The binder, an antibody Fv made of a heavy and a light chain, covers a mostly helical face of its target, a HAD hydrolase-like protein from Ignavibacteriota. One helix offers a mixed strip: a glutamate and some small or greasy residues, then a cluster of positive charge from an arginine and two lysines, then a tyrosine. A second helix beside it adds a glutamate, a cysteine and another tyrosine, and the tail of the chain lies at the edge. Every structure here was modelled, and every gain or loss in binding is a computer's estimate from those modelled interfaces, with nothing measured in a laboratory.

The target sequence is: MKEIKVIVFDLGNVLIPFDFEKIKTALNKIDMGMGDHYAQIFEKNKEYFKNFEKGKIIESDFISQNLKWLDNKFDGEKFCEIFSDMFELNEKTISLLPRLKKYYRLILLSNTNSIHKKFGWEKYEFLCYFEKLILSHEVGALKPEKEIYNAVMDFTRESATSHLFIDDIYDYAAAAKKLGWDAIHFKNYEMLVDELKDRNIFVNI

The starting antibody, heavy chain then light chain, is: VH: EVQLLESGGGLVQPGGSLRLSCAASGFTFSGFILNWVRQAPGKGLEWVSSIDDLTGDIYYADSVKGRFTISRDNSKNTLYLQMNSLRAEDTAVYYCAGVNLVYRIHVWGQGTTVTVSS VL: DIQMTQSPSSLSASVGDRVTITCRSSQRVSTNLNWYQQKPGKAPKLLIFVASNLKSGVPSRFRGSGSETDFTLTISGLQPEDSATYYCQQDFSAPITFGGGTKVEIK

This is the structural model for those sequences.
Amino acid sequence: MKEIKVIVFDLGNVLIPFDFEKIKTALNKIDMGMGDHYAQIFEKNKEYFKNFEKGKIIESDFISQNLKWLDNKFDGEKFCEIFSDMFELNEKTISLLPRLKKYYRLILLSNTNSIHKKFGWEKYEFLCYFEKLILSHEVGALKPEKEIYNAVMDFTRESATSHLFIDDIYDYAAAAKKLGWDAIHFKNYEMLVDELKDRNIFVNI
Amino acid sequence: EVQLLESGGGLVQPGGSLRLSCAASGFTFSGFILNWVRQAPGKGLEWVSSIDDLTGDIYYADSVKGRFTISRDNSKNTLYLQMNSLRAEDTAVYYCAGVNLVYRIHVWGQGTTVTVSS
Amino acid sequence: DIQMTQSPSSLSASVGDRVTITCRSSQRVSTNLNWYQQKPGKAPKLLIFVASNLKSGVPSRFRGSGSETDFTLTISGLQPEDSATYYCQQDFSAPITFGGGTKVEIK
């Protein structure tokens, strides 16, 4: 009954797969065991990293703290480069964006941070297909918190039932459904095309 | 450096046939929308045909449907336009053009001239 | 078919001038509108894609704007090398169509 007008995409692992092992490898090349040490720091300090994704930690303080954890072996710019060098392109799924943009408003909804944006992914050409980027560090909330989905609807001014959310994390897709959105738990390009076809959303040029 | 190079143009009589080729260098056609665009002497640009690598869909301008066939050979990294039943109004410079919308790559060849004259 | 109407068909302007070229589509094309520059004997060169996005390497004096049916290419501070014919082109639906072109000449 309700017609989809807005398609909302997750960034990580939907459009740009990421791999923490790239960070570990780069750090291990600088100092033996440093990458494994950083992985332990990340595991022990998950709430700190989540607060950075919420924009609750000043970028310079985040850099300084991480440099301290890494024994001040290199400067902040080098840290930002290493910390952000973990993304690849899901080229097939990205190719859907210009085709969908013909008929749908496209919104990006991402749990991310200011360093990953600046040094990692804001350079990507495909971002031009999005009308708006809704980012956790700018909103002050993360998926699956209601506030970040509400930020999307505040921008679009469309009813909840007009939104289709695509995210690789089941709980994030489920949270959108609780708000009245449609949602697809993304697994791969081929599955996404099938799910879109079932909704009469076609990807022809 | 990415490049496209057209070949196969020439002089042909009405009703004749030609096959144009477009060779890519510095990239492969994967993920590209591939196009033929022509320009008659002193005239504007006219789209002729497209092939979408992602979907496999092929499109033709009405003026060439049934007479022209677009194809490609990915092993040779080459796009083709088979032109049959040529008419005087098919006289033009034929460009091949490729678009990769992921990387925002837009590449055009320098063109090959087709003249259809009795 | 979506017809693309460019205006004016030609213009003459001085170095440093602001030049405006308009393109109107007969049907909605969202932001699926590109601008090309073509010099005599050369292949077209993309300037603007998705209505307003400047292609890498194109001077910032070029600006695209508009959506749906009405689009504008603006050249702020015209330079001698901008003498060319400019085409708009929709890629919203097949058949892909170009505007008739606008010839820009330097006085």

Residues are counted straight along each chain, and binder residues carry the prefix H: or L:, while target residues carry none. In the starting model, the third heavy-chain loop lay along Glu91, Ile94, Ser95 and Pro98 and reached Glu125, Cys128 and Tyr129. The light chain sat over Lys101, Lys102 and Tyr103, and the second heavy-chain loop reached Arg99 and the tail residues Asn204 and Ile205. Each trial applied one or more swaps to the working design, which changed only when a trial was predicted to improve on it.

Trial 1 put aspartate in place of L:Asn32, a first-loop residue that made only slight contact with Lys102. The new version is expected to be a far stronger binder than the starting design, and it became the working design. L:Asp32 formed salt bridges with both Lys101 and Lys102. The likely reason is charge: asparagine is neutral, whereas aspartate is negative and faces two positive lysines.

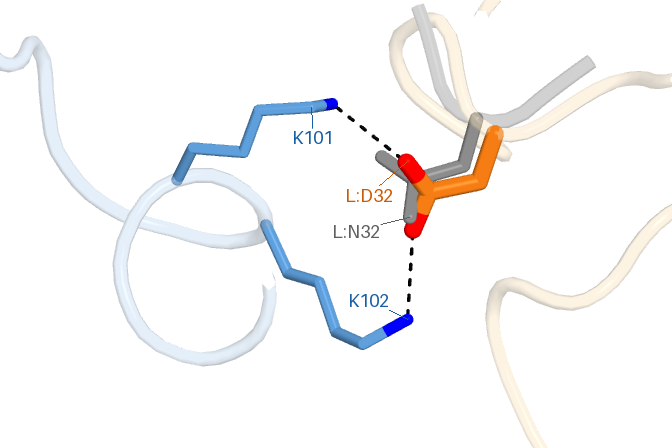
Asparagine (gray) gives way to aspartate (orange) at L:32, beside the target's Lys101 and Lys102 (blue). Dashes in these pictures mark polar contacts in a single prediction; a bond that most other predictions lack is treated as absent in the text.

Trial 2 put arginine in place of H:Tyr103, which packed against Leu89 and Glu91 and hydrogen-bonded to Glu91, and alanine in place of L:Asp91, whose backbone bonded to Lys102. The pair is predicted to be severely damaging, so neither swap was kept. H:Arg103 gained a salt bridge with Glu91 but lost Leu89, while L:Ala91 kept its backbone bond. Perhaps the new charge did not repay the lost aromatic contact, though the two swaps cannot be separated.

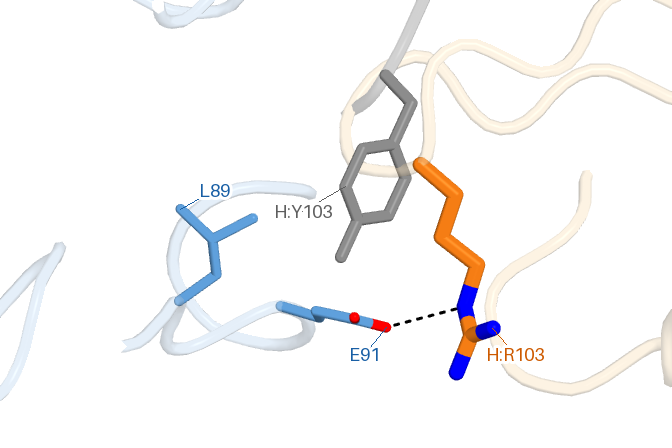
Arginine in place of H:Tyr103, with the target's Leu89 and Glu91.

Trial 3 put threonine in place of L:Val50, which brushed Lys101 and Tyr129, and leucine in place of L:Phe92, which packed on Lys102 and Tyr103 and bonded to Lys102 through its backbone. The modelled interaction gets much weaker, and the working design stood. Neither new residue could be placed reliably against the target. Leucine is greasy but lacks phenylalanine's flat ring, which may matter beside Tyr103; the threonine may also have contributed.

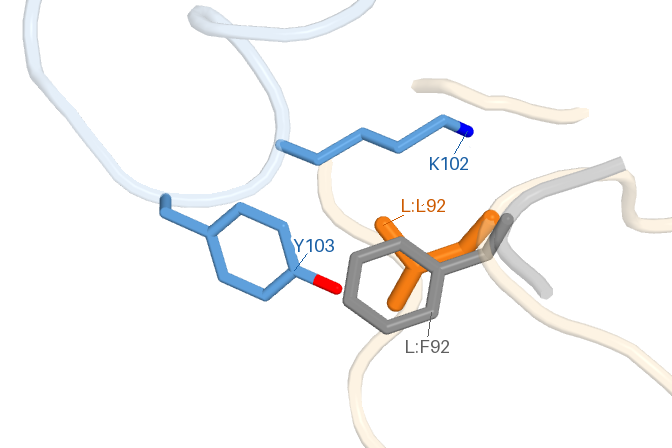
Leucine in place of L:Phe92, with the target's Lys102 and Tyr103.

Trial 4 made three swaps: tyrosine in place of H:Asp52, which held a salt bridge with Arg99; aspartate in place of L:Thr31, which hydrogen-bonded to Lys101; and glutamate in place of L:Asp91, with its backbone bond to Lys102. This version scores below the working design, which was left unchanged. L:Asp31 gained a salt bridge with Lys101 and L:Glu91 kept the backbone bond, but H:Tyr52 packed on Ile205 instead of pairing with Arg99. Losing that charge pair is a plausible cost, though not an isolated one.

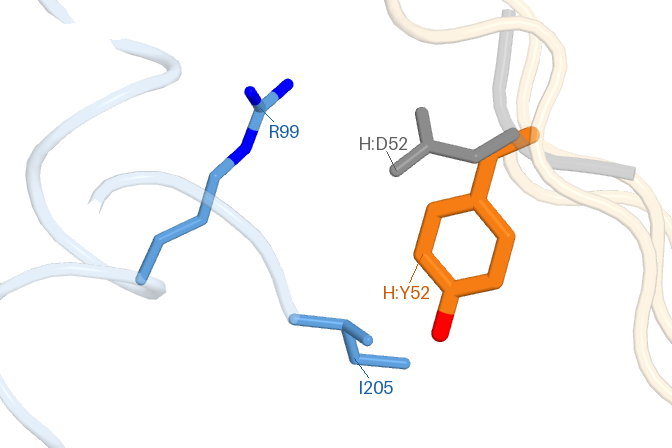
Tyrosine in place of H:Asp52, with the target's Arg99 and Ile205.

Trial 5 returned to L:Phe92, still packed on Lys102 and Tyr103, and put glycine in its place. Alone, this swap is predicted to destabilize the complex badly, and it was dropped. The model found no dependable placement for the glycine. With no side chain, glycine cannot supply the packing that the ring had given, which probably explains the loss.

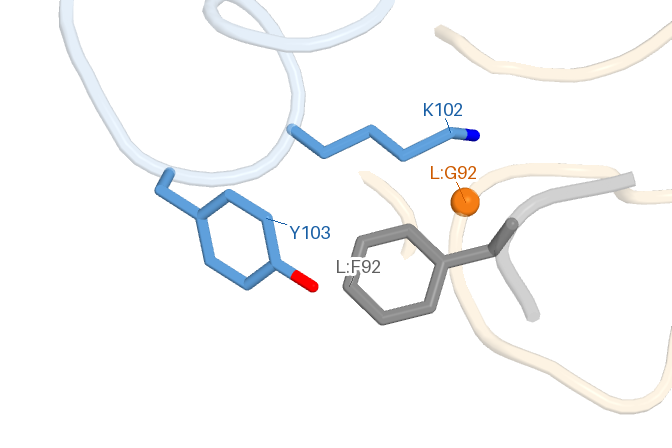
Glycine in place of L:Phe92, with the target's Lys102 and Tyr103.

Trial 6 put glutamate in place of H:Asp52, the partner of Arg99, glutamine in place of H:Val99, and arginine in place of L:Lys55; the last two positions had no steady contact with the target. The trio is expected to be a far weaker binder, and none of it was carried forward. H:Glu52 still paired with Arg99, the other two stayed out of contact, and H:Ile33 lost its packing on Ile205. These contacts do not account for so large a drop.

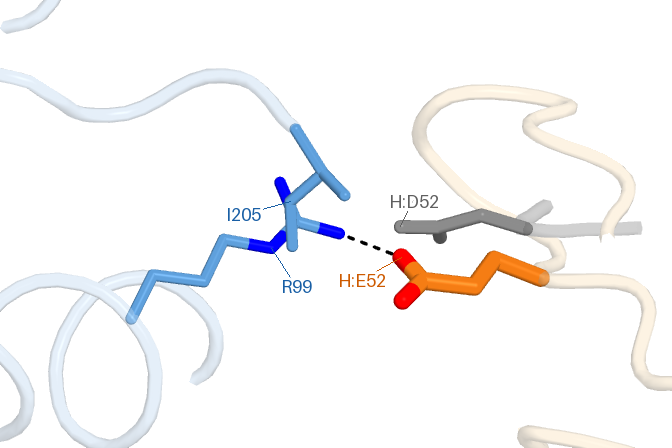
Glutamate in place of H:Asp52, with the target's Arg99 and Ile205.

Trial 7 put threonine in place of L:Asp32, the residue paired with Lys101 and Lys102. On its own, the swap is predicted to be highly damaging, and aspartate stayed. L:Thr32 merely packed on Lys102. Threonine carries no charge, so the most likely cause is the loss of both salt bridges.

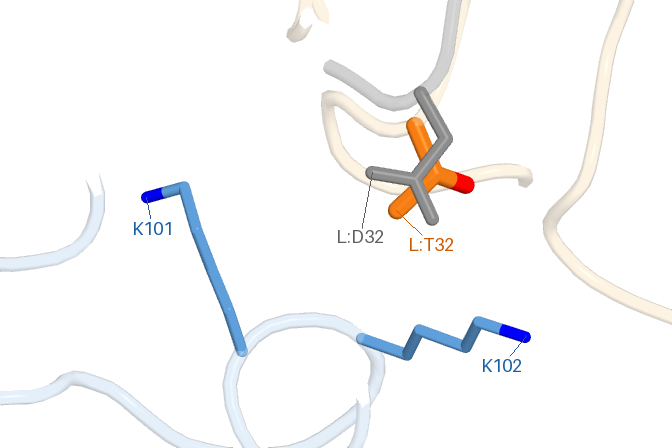
Threonine in place of L:Asp32, with the target's Lys101 and Lys102.

Trial 8 put threonine in place of H:Asp52 (paired with Arg99), histidine in place of L:Asp32 (paired with both lysines), and tryptophan in place of L:Phe92 (packed on Lys102 and Tyr103). The result scores far below the working design, which remained as it was. None of the three new residues was positioned with confidence. Two negative charges facing positive residues were removed at once, a likely part of the trouble, but the share due to tryptophan is unknown.

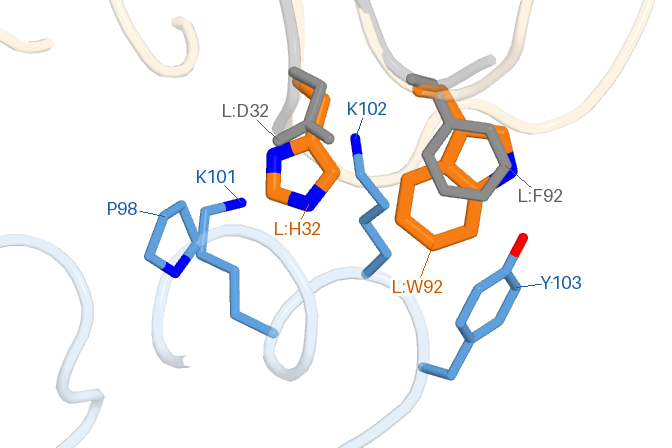
Tryptophan in place of L:Phe92 and histidine in place of L:Asp32, with the variant laid onto the earlier design's pose near Pro98, Lys101, Lys102 and Tyr103.

Trial 9 put isoleucine in place of H:Val102, which packed on Glu91, Ile94 and Ser95, and aspartate in place of L:Ser30, which lightly touched Lys101 and Lys102. The modelled interaction becomes much weaker, so both original residues stayed. Neither replacement settled into a trustworthy position. Isoleucine is only slightly larger than valine, and aspartate should suit lysines, so the contacts leave this result unexplained.

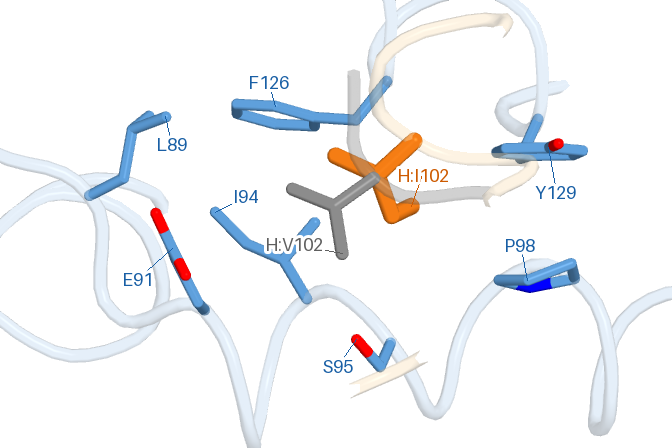
Isoleucine in place of H:Val102, with the target's Leu89, Glu91, Ile94, Ser95, Pro98, Phe126 and Tyr129.

Trial 10 put tyrosine in place of H:Phe32, which had no steady target contact, and isoleucine in place of H:Arg104, which packed on Glu125 and hydrogen-bonded to Tyr129. Together they are predicted to be advantageous, and both entered the working design. H:Ile104 packed on Glu125 and Tyr129, while H:Tyr32 still touched nothing steadily. A greasy side chain may suit the face of Tyr129 better than a charged one, though H:Tyr32 could have helped indirectly.

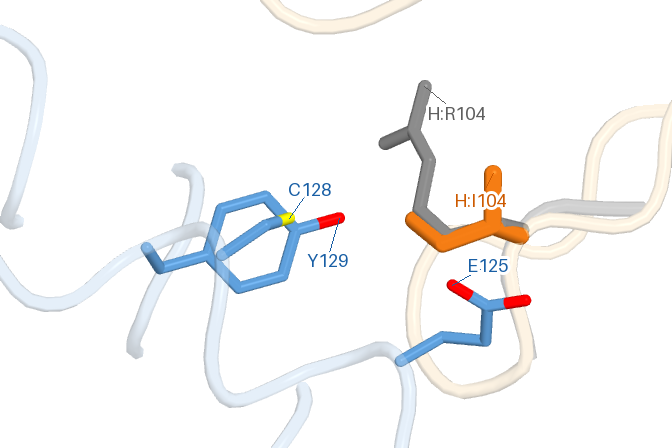
Isoleucine in place of H:Arg104, with the target's Glu125, Cys128 and Tyr129.

Trial 11 put valine in place of L:Ser30, which grazed Lys101, and arginine in place of L:Val50, which now packed on Cys128 and Tyr129. The pair is predicted to destabilize the complex strongly, and neither swap was retained. L:Arg50 lay close to Lys101, L:Val30 only brushed Lys102, and L:Arg28 lost its bond to the backbone of Lys102. Repulsion between like charges at L:50 is a reasonable suspect.

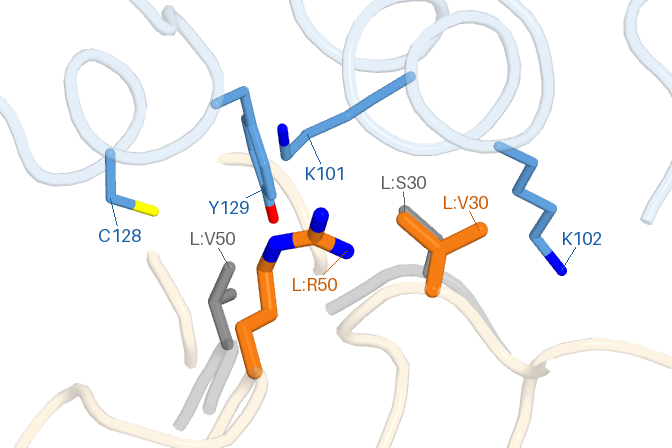
Arginine in place of L:Val50 and valine in place of L:Ser30, with the target's Lys101, Lys102, Cys128 and Tyr129.

Trial 12 put alanine in place of L:Thr31, which hydrogen-bonded to Lys101. This single swap is expected to make a weaker binder, and threonine was kept. L:Ala31 made only marginal contact with Lys101. Alanine has no polar group in its side chain, so the lost hydrogen bond probably explains the decline.

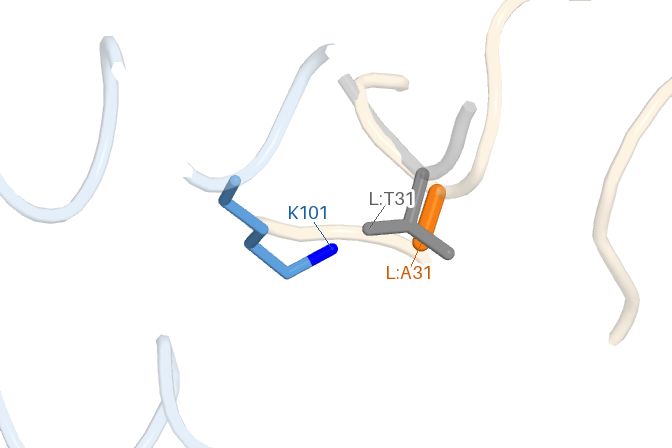
Alanine in place of L:Thr31, with the target's Lys101.

Trial 13 put isoleucine in place of L:Thr31, the hydrogen-bonding partner of Lys101, and tyrosine in place of L:Phe92, packed on Lys102 and Tyr103. The combination is predicted to be very damaging, and the working design was untouched. L:Tyr92 gained a side-chain bond to the backbone of Lys102 but lost Tyr103, while L:Ile31 lost its hydrogen bond. As with alanine, a greasy residue at L:31 cannot replace that bond, which may explain part of the drop.

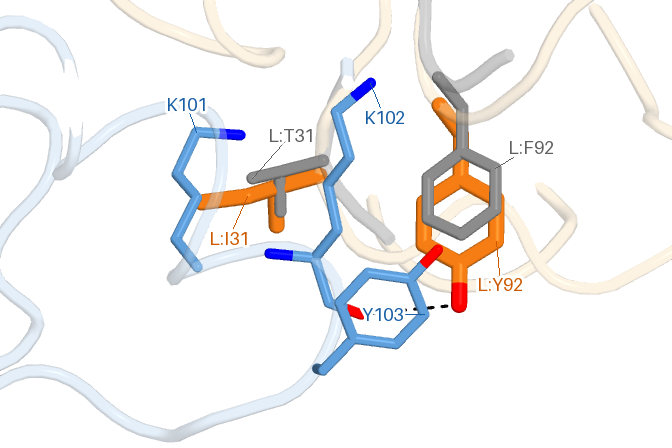
Tyrosine in place of L:Phe92 and isoleucine in place of L:Thr31, with the target's Lys101, Lys102 and Tyr103.

Trial 14 put asparagine in place of L:Asp91, which met Lys102 through its backbone. The swap is predicted to be tolerated, leaving binding about the same, and aspartate was kept. The backbone bond persisted, which fits a position where the side chain's charge matters little.

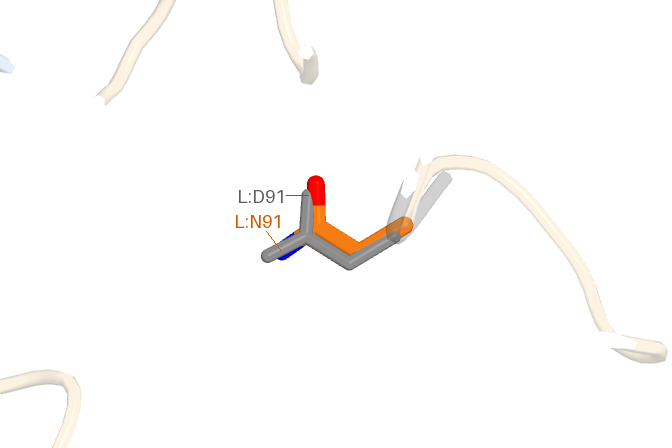
Asparagine in place of L:Asp91, where no target residue is close enough to be drawn.

Trial 15 put histidine in place of H:Asn100 and tyrosine in place of L:Ala94, neither original having a steady target contact, and leucine in place of H:Ile104, which packed on Glu125 and Tyr129. This version scores above the working design, and all three swaps were adopted. H:Leu104 packed on Cys128 as well as Glu125 and Tyr129, H:His100 just reached Glu91, and L:Tyr94 remained out of contact. The broader greasy contact at H:104 may have helped, but the gain belongs to the set.

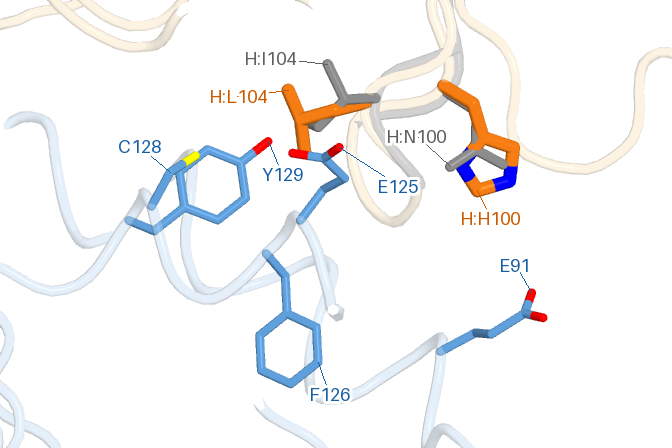
Leucine in place of H:Ile104 and histidine in place of H:Asn100, with the target's Glu91, Glu125, Phe126, Cys128 and Tyr129.

This is the best design overall, expected to bind far more strongly than the starting one; it carries L:Asp32, H:Tyr32, H:His100, H:Leu104 and L:Tyr94: VH: EVQLLESGGGLVQPGGSLRLSCAASGFTFSGYILNWVRQAPGKGLEWVSSIDDLTGDIYYADSVKGRFTISRDNSKNTLYLQMNSLRAEDTAVYYCAGVHLVYLIHVWGQGTTVTVSS VL: DIQMTQSPSSLSASVGDRVTITCRSSQRVSTDLNWYQQKPGKAPKLLIFVASNLKSGVPSRFRGSGSETDFTLTISGLQPEDSATYYCQQDFSYPITFGGGTKVEIK

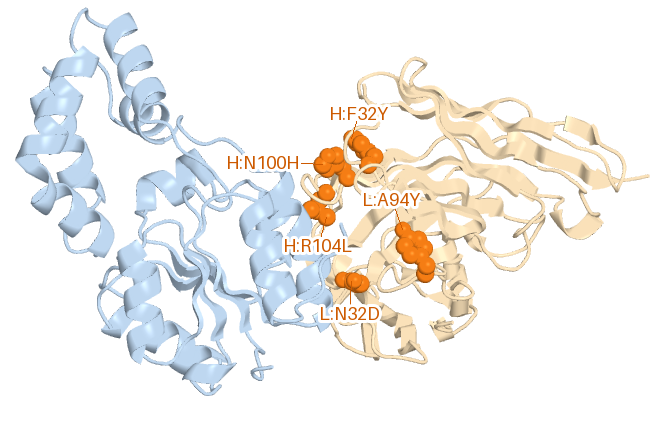
The whole final complex, with the target in pale blue, the binder in pale orange and the side chains that differ from the start as orange spheres.

What the predictions favor is a light chain that answers the lysines and a heavy-chain loop that packs between the two helices. The clearest need is a negative side chain at L:32 for Lys101 and Lys102: gaining aspartate helped greatly, and losing it alone hurt greatly. L:31 favors a residue that can hydrogen-bond to Lys101, and threonine served better than alanine. L:92 favors phenylalanine over Lys102 and Tyr103; glycine failed alone, while leucine, tryptophan and tyrosine fared badly only in company. At L:91 the backbone does the work, and asparagine was as good as aspartate.

On the heavy chain, H:104 seems to favor a greasy residue against Glu125, Cys128 and Tyr129, although both improvements there came with other swaps. H:Tyr103 and H:Val102, which cover Leu89, Glu91, Ile94 and Ser95, are best left alone, on evidence that is likewise shared. The same caution covers H:Asp52: every trial that changed it did worse, yet always alongside other swaps, and its pairing with Arg99 is not among the final model's contacts. Above all, the predictions advise against removing the negative charge at L:32 or the ring at L:92, and they give some reason to avoid adding positive charge near the lysines, as at L:50.